User: The target is a bacterial DUF1214 domain-containing protein.

Target sequence: MTDAERNYFDGAKTYKVTLPKGIPEENFWSFTVYDNMTRSMLDTPQRYPRAGSRSDPSPAAEADADGSATIYFGPTQPAGVKRGNWIQTDPKKGWFTILRLYSPLEPFFTKSWRLSEVEQVN

Starting minibinder: GNKMRLQIEFIKPVKGYSEEEIEQLAQNMRAYIEEQWNDADMVLVKKYAYIDDDDDDDDKLVFVAVFEFN

Expert: Every structure and binding effect discussed here is computed, not measured.

User: With the starting binder as the reference, what does E9P+M29F+D39R do in the first round?

Expert: Predicted affinity falls sharply. Binder E9 forms a salt bridge with target R100 and backbone hydrogen bonds with target L99 and L101. Proline, lacking an amide hydrogen, probably disrupts this strand pairing, and the pose shifts. Position 29 also leaves target F108 and F109, while the new arginine faces a like charge in target R114.

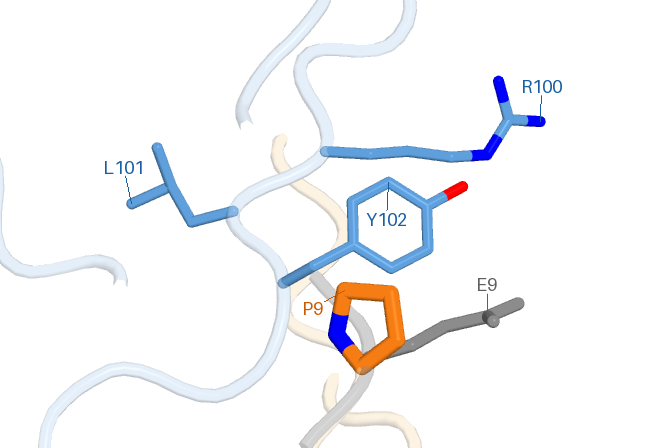
E9P near target R100, L101 and Y102, with the old binder overlaid on the new pose (old side chain gray, new orange, target blue). These views use one predicted model apiece and draw its polar contacts as dashes; the text goes by what most predictions agree on, which may be fewer bonds.

User: What about K12R+Y32R+F69I?

Expert: The modelled interface deteriorates badly. Binder position 12 loses its salt bridge to target E106, and position 69 loses target F9. The new R32 pairs with E106 but gives up tyrosine's hydrogen bond to the target W113 backbone. Binder W37 also loses W113, suggesting a loosened helix contact.

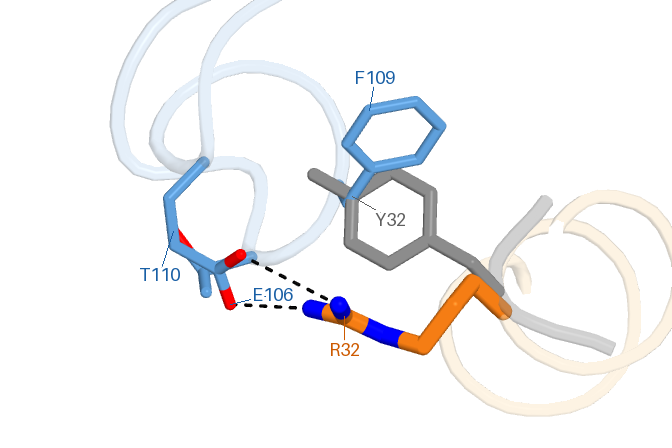
Y32R near target E106 and F109, with the old binder overlaid on the new pose.

User: And Y17H+W37E?

Expert: This pair is predicted to weaken binding. Binder Y17 hardly reaches the target, whereas W37, on the helix, rests against target W113, R114 and L115. Glutamate keeps none of those contacts, so losing the large ring is the likelier cause.

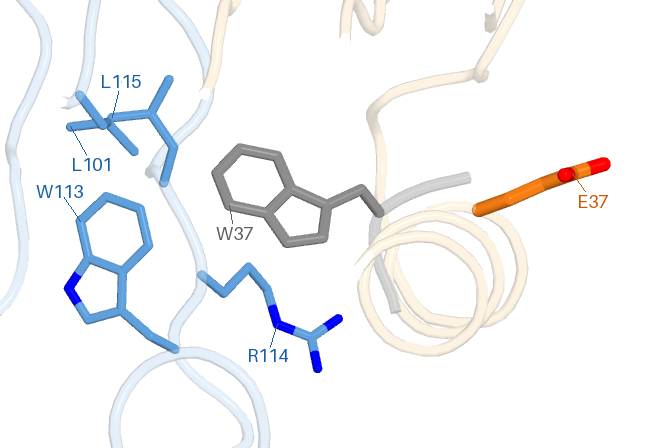
W37E beside target W113, R114 and L115.

User: How does R5F+E9F+D39S fare?

Expert: It comes out far behind in the prediction, with no reliable binding arrangement to inspect. The changes remove the binder side chain lying against target N7 and both acids that pair with target R100 and R114, which may explain the loss.

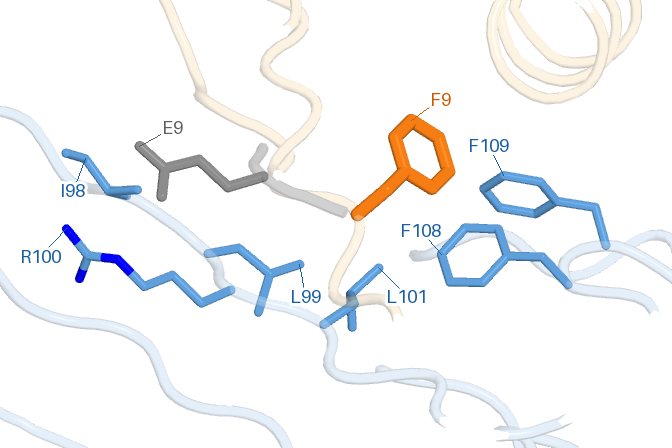
E9F near target I98 and R100, with the variant overlaid on the earlier pose.

User: What happens with M4P+L6M?

Expert: Predicted affinity rises, and this becomes the reference. In the binder's opening loop, proline keeps target F9 and trades Y15 for Y8. On the first strand, methionine reaches target F31 and T97 as well as L115. Binder N2 gains hydrogen bonds to the target backbone at N7 and Y8. Proline may steady the loop while flexible methionine fills more space, but their effects aren't separated.

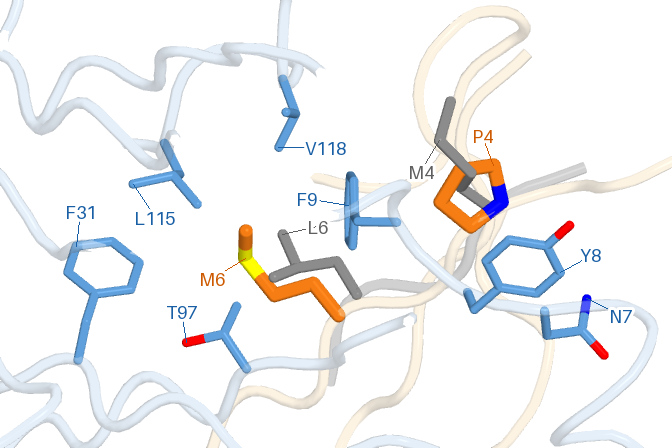
M4P and L6M among target Y8, F9, F31, T97 and L115.

User: From there, what does Y17K+Q36D+F69L do?

Expert: Predicted affinity is about the same, so the reference stays. Binder position 17 loses a hydrogen bond to target E106, while 36 still binds target R114 through its backbone. Leucine at 69 drops target E117 but keeps F9 and V118, apparently enough hydrophobic contact.

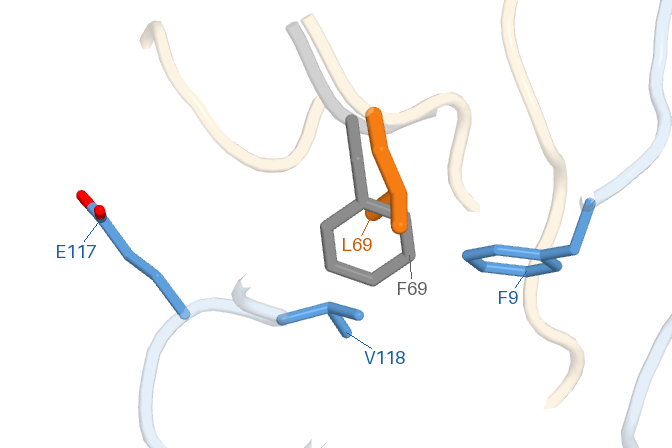
F69L beside target F9, E117 and V118.

User: And P4M+M6L+Y32W?

Expert: Predicted affinity is lower. Binder positions 4 and 6 revert, losing target Y8, F31 and T97, and binder N2 loses its hydrogen bonds. Tryptophan at 32 reaches target P24 and bonds to the backbone of F109 and K111, but this doesn't offset the losses.

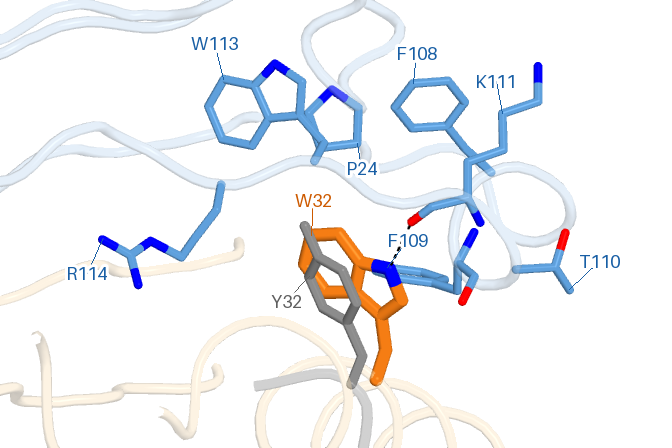
Y32W among target P24, F109, K111 and W113.

User: What comes of E9A+D39G+D41L?

Expert: The prediction shows much weaker binding. Alanine preserves the strand's backbone bonds, but the binder's salt bridges to target R100 and R114 both vanish. Removing the like charge between binder D41 and target E117 doesn't compensate, so strand pairing alone seems insufficient.

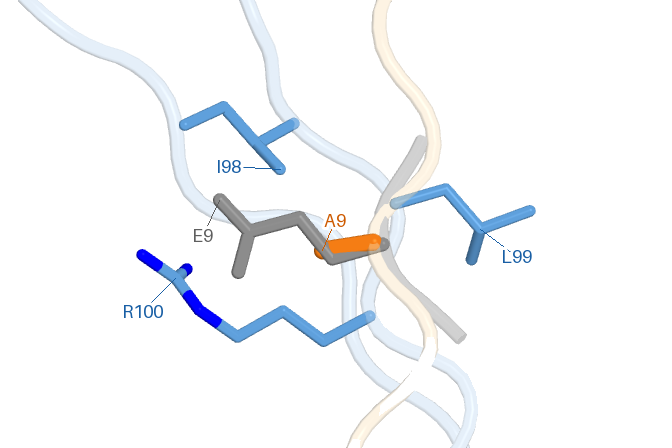
E9A beside target I98, L99 and R100.

User: How about I8P+E9Y+P13A?

Expert: Predicted affinity drops steeply, and the model finds no trustworthy placement. In the reference, these binder strand residues touch target L99, R100 and S103, respectively. A mid-strand proline could distort the pairing, and tyrosine cannot replace the salt bridge.

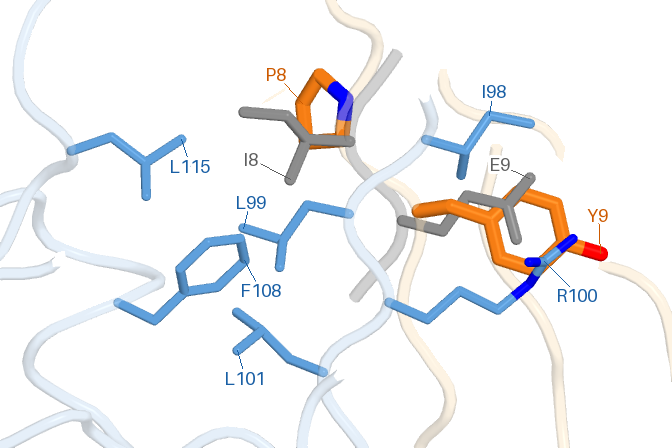
I8P and E9Y near target L99, R100 and L101.

User: What does Q36D+D41G do?

Expert: The modelled interface is essentially no better or worse. Binder position 36 keeps its backbone bond to target R114 and adds contact with K111. Glycine at 41 removes both repulsion from and packing against target E117, which may cancel out or simply matter little.

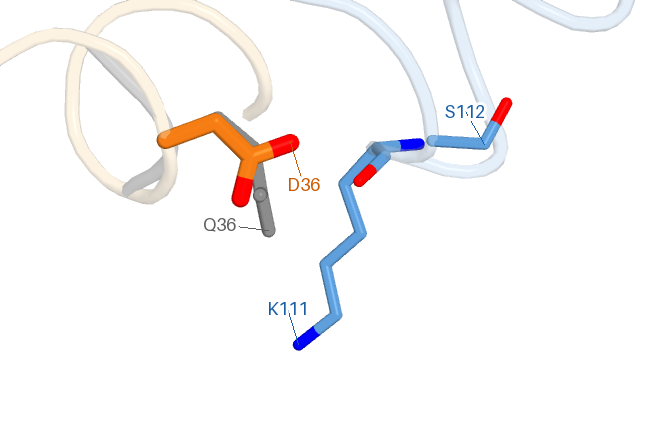
Q36D near target K111 and S112.

User: And P4E+E68N?

Expert: This comes out behind in the prediction. Glutamate only grazes the target where proline sat against Y8 and F9, and binder position 68 loses its hydrogen bond to target N7. Binder N2 and K3 also lose bonds to the target backbone, consistent with a less settled loop.

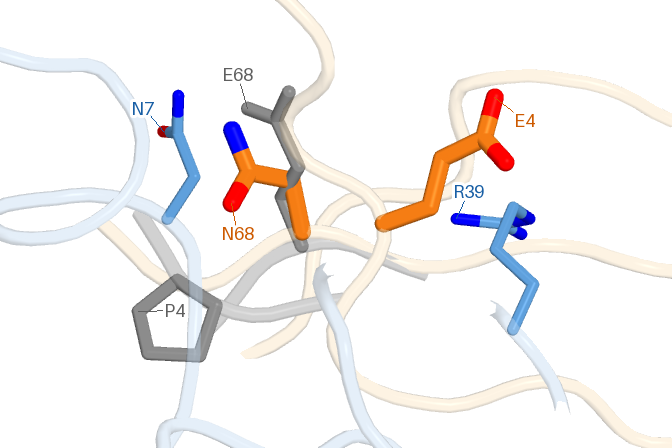
P4E and E68N near target N7 and R39, with the old binder overlaid on the new pose.

User: What about Q7L+I11V+D39S?

Expert: Predicted affinity holds level. Both binder strand positions retain their backbone bonds, with leucine adding target F96 and valine keeping Y102 but losing R100. Serine trades the salt bridge to target R114 for a hydrogen bond to E117. That bridge looks dispensable, which points toward binder E9 in the earlier rounds that removed both acids.

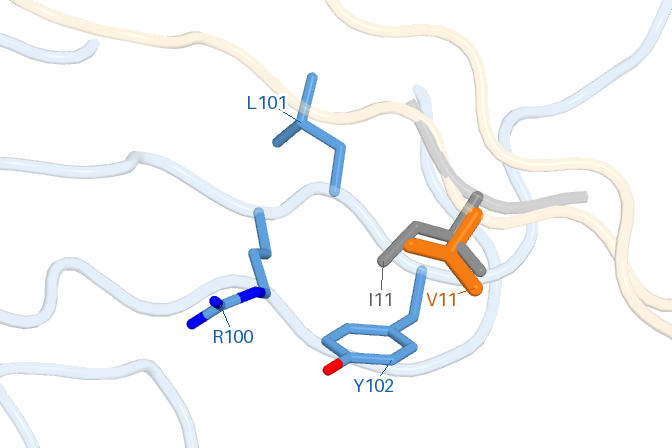
I11V beside target R100, L101 and Y102.

User: How does I8V+K46S+K47F fare?

Expert: It is predicted to strengthen binding and becomes the reference. Valine touches target L99 just as isoleucine does, and binder positions 46 and 47, on the second strand, have no stable target contact before or after. Binder F10, K12 and F63 now meet target L105. A subtle repacking is possible, but the changed residues' own contacts don't explain the gain.

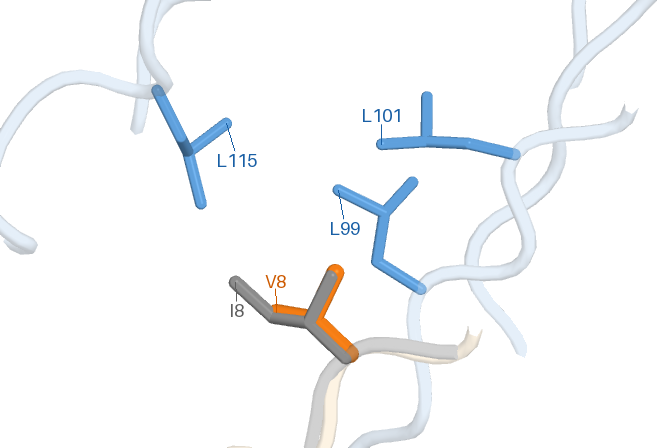
I8V near target L99, L101 and L115.

User: On that design, what does Q7R+Q36D do?

Expert: The prediction hardly moves. Arginine preserves the backbone bonds to target T97 and L99 and the contact with I98, and aspartate preserves the bond to target R114. Both binder positions seem to work mainly through their backbones.

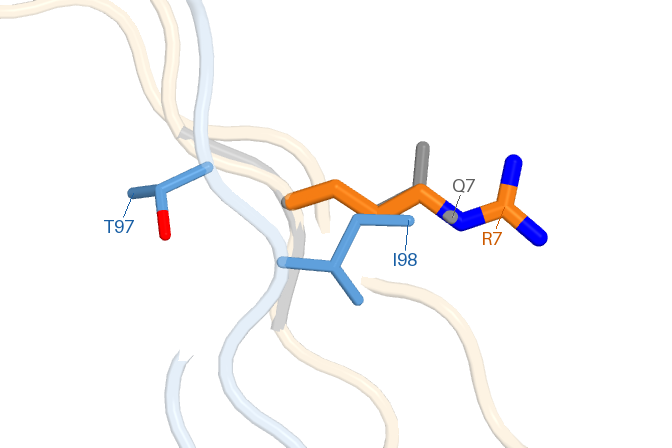
Q7R beside target T97 and I98.

User: And N2D+K12L?

Expert: Predicted binding is about as strong as before. Binder position 2 swaps its bonds to target N7 and Y8 for a salt bridge and backbone bond with R6. Leucine at 12 gives up the salt bridge to target E106 and the bond to P104, so these are either minor or offset.

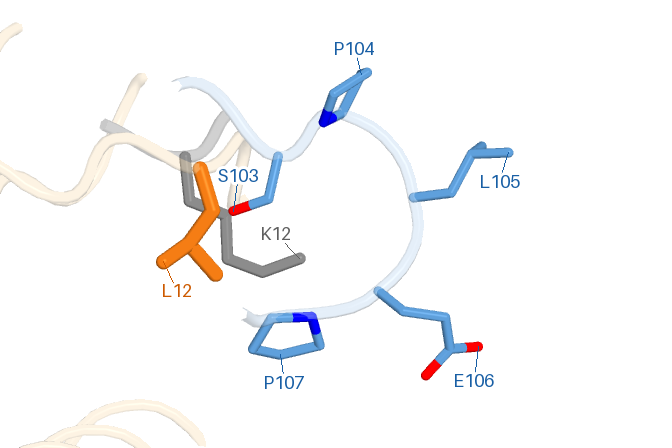
K12L near target P104, L105 and E106.

User: What happens with Y17M+M29L?

Expert: The pair ties with the reference in the prediction. Binder position 17 again loses its bond to target E106 at no evident cost. Leucine on the helix covers target F109 as methionine does, a conservative hydrophobic swap.

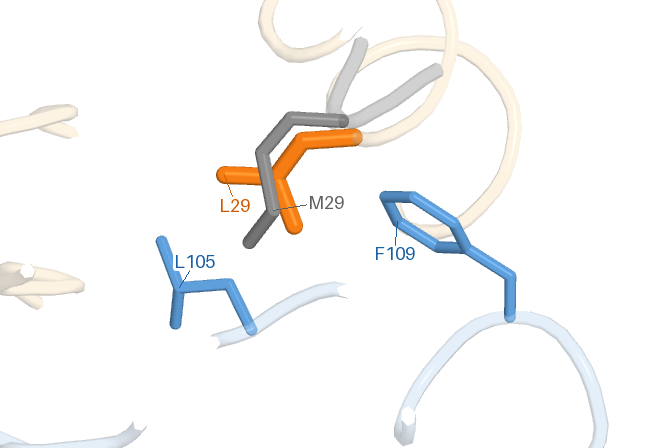
M29L near target L105 and F109.

User: How about N2D+R5D+E68T?

Expert: Predicted affinity is far lower. All three binder positions lose their hold on target N7, the pose shifts, and binder Q7 loses its backbone bond to target T97. Since N2D is tolerated alongside K12L, suspicion falls on the other changes or on the accumulation of acids near the binder's N-terminus.

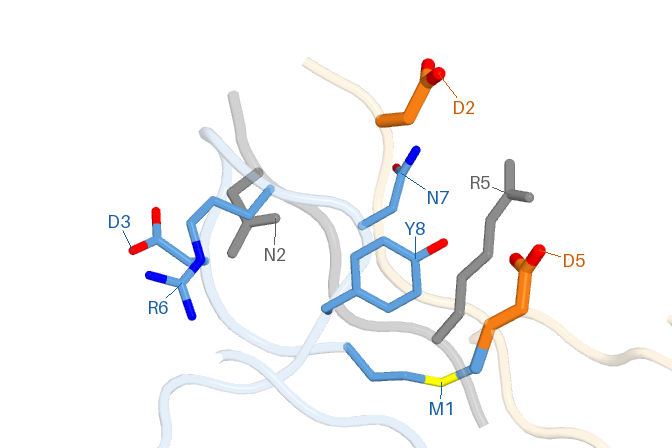
N2D and R5D near target D3, R6, N7 and Y8.

User: What does E9D+Q36M do?

Expert: There is no appreciable change in predicted affinity. The shorter aspartate loses target I98 but keeps the strand bonds and the salt bridge to R100, supporting the idea that charge matters here. Methionine exchanges the bond to target R114 for contact with S112.

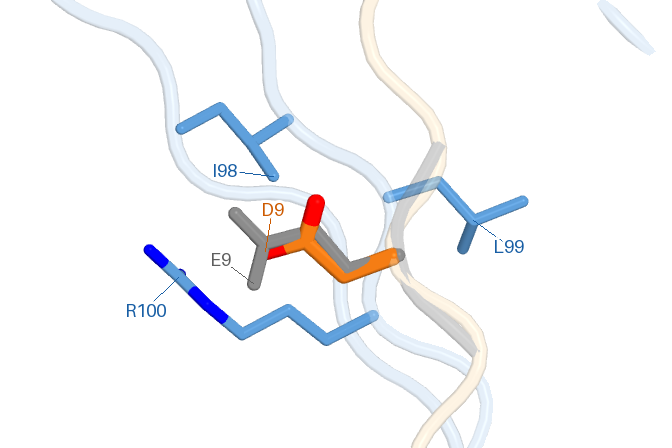
E9D beside target I98, L99 and R100.

User: And Q36G+F63L?

Expert: Predicted affinity stays roughly unchanged. Even glycine at binder position 36 keeps the backbone bond to target R114. Leucine at 63, on the third strand, no longer reaches target L105, so that contact appears expendable.

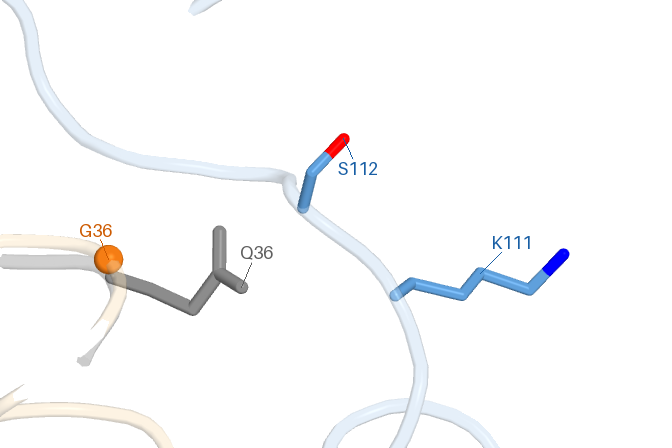
Q36G near target K111 and S112.

User: Which design is best overall, and what does this target want?

Expert: The best carries M4P+L6M+I8V+K46S+K47F. Its predicted affinity is far higher than the starting binder's, and its interface is modelled with confidence.

Final sequence: GNKPRMQVEFIKPVKGYSEEEIEQLAQNMRAYIEEQWNDADMVLVSFYAYIDDDDDDDDKLVFVAVFEFN

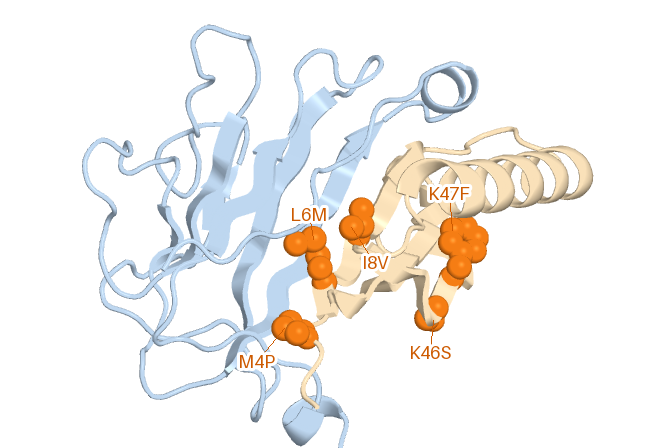
The final complex, with the target pale blue, the binder pale orange and side chains that differ from the start as orange spheres.

The predictions favor a binder strand at positions 7 to 11 paired with target residues 97 to 103, with an acid at binder position 9 facing target R100. Hydrophobic side chains flank that acid: binder V8 against target L99, and F10 against L101, L105 and F108. Binder P4 and M6, favored as a pair, extend the packing to target Y8, F9 and F31.

On the binder helix, the predictions favor aromatics at 32 and 37 against target F109 and W113 to L115, with methionine or leucine at 29. Binder position 69 suits a hydrophobic residue that reaches target F9 and V118. Binder positions 7, 17 and 36 accept varied side chains.

The features to avoid, each seen only alongside other changes, are proline at binder position 8 or 9, loss of the acid at 9, a charged residue replacing Y32 or W37, and acids at 4 or 5.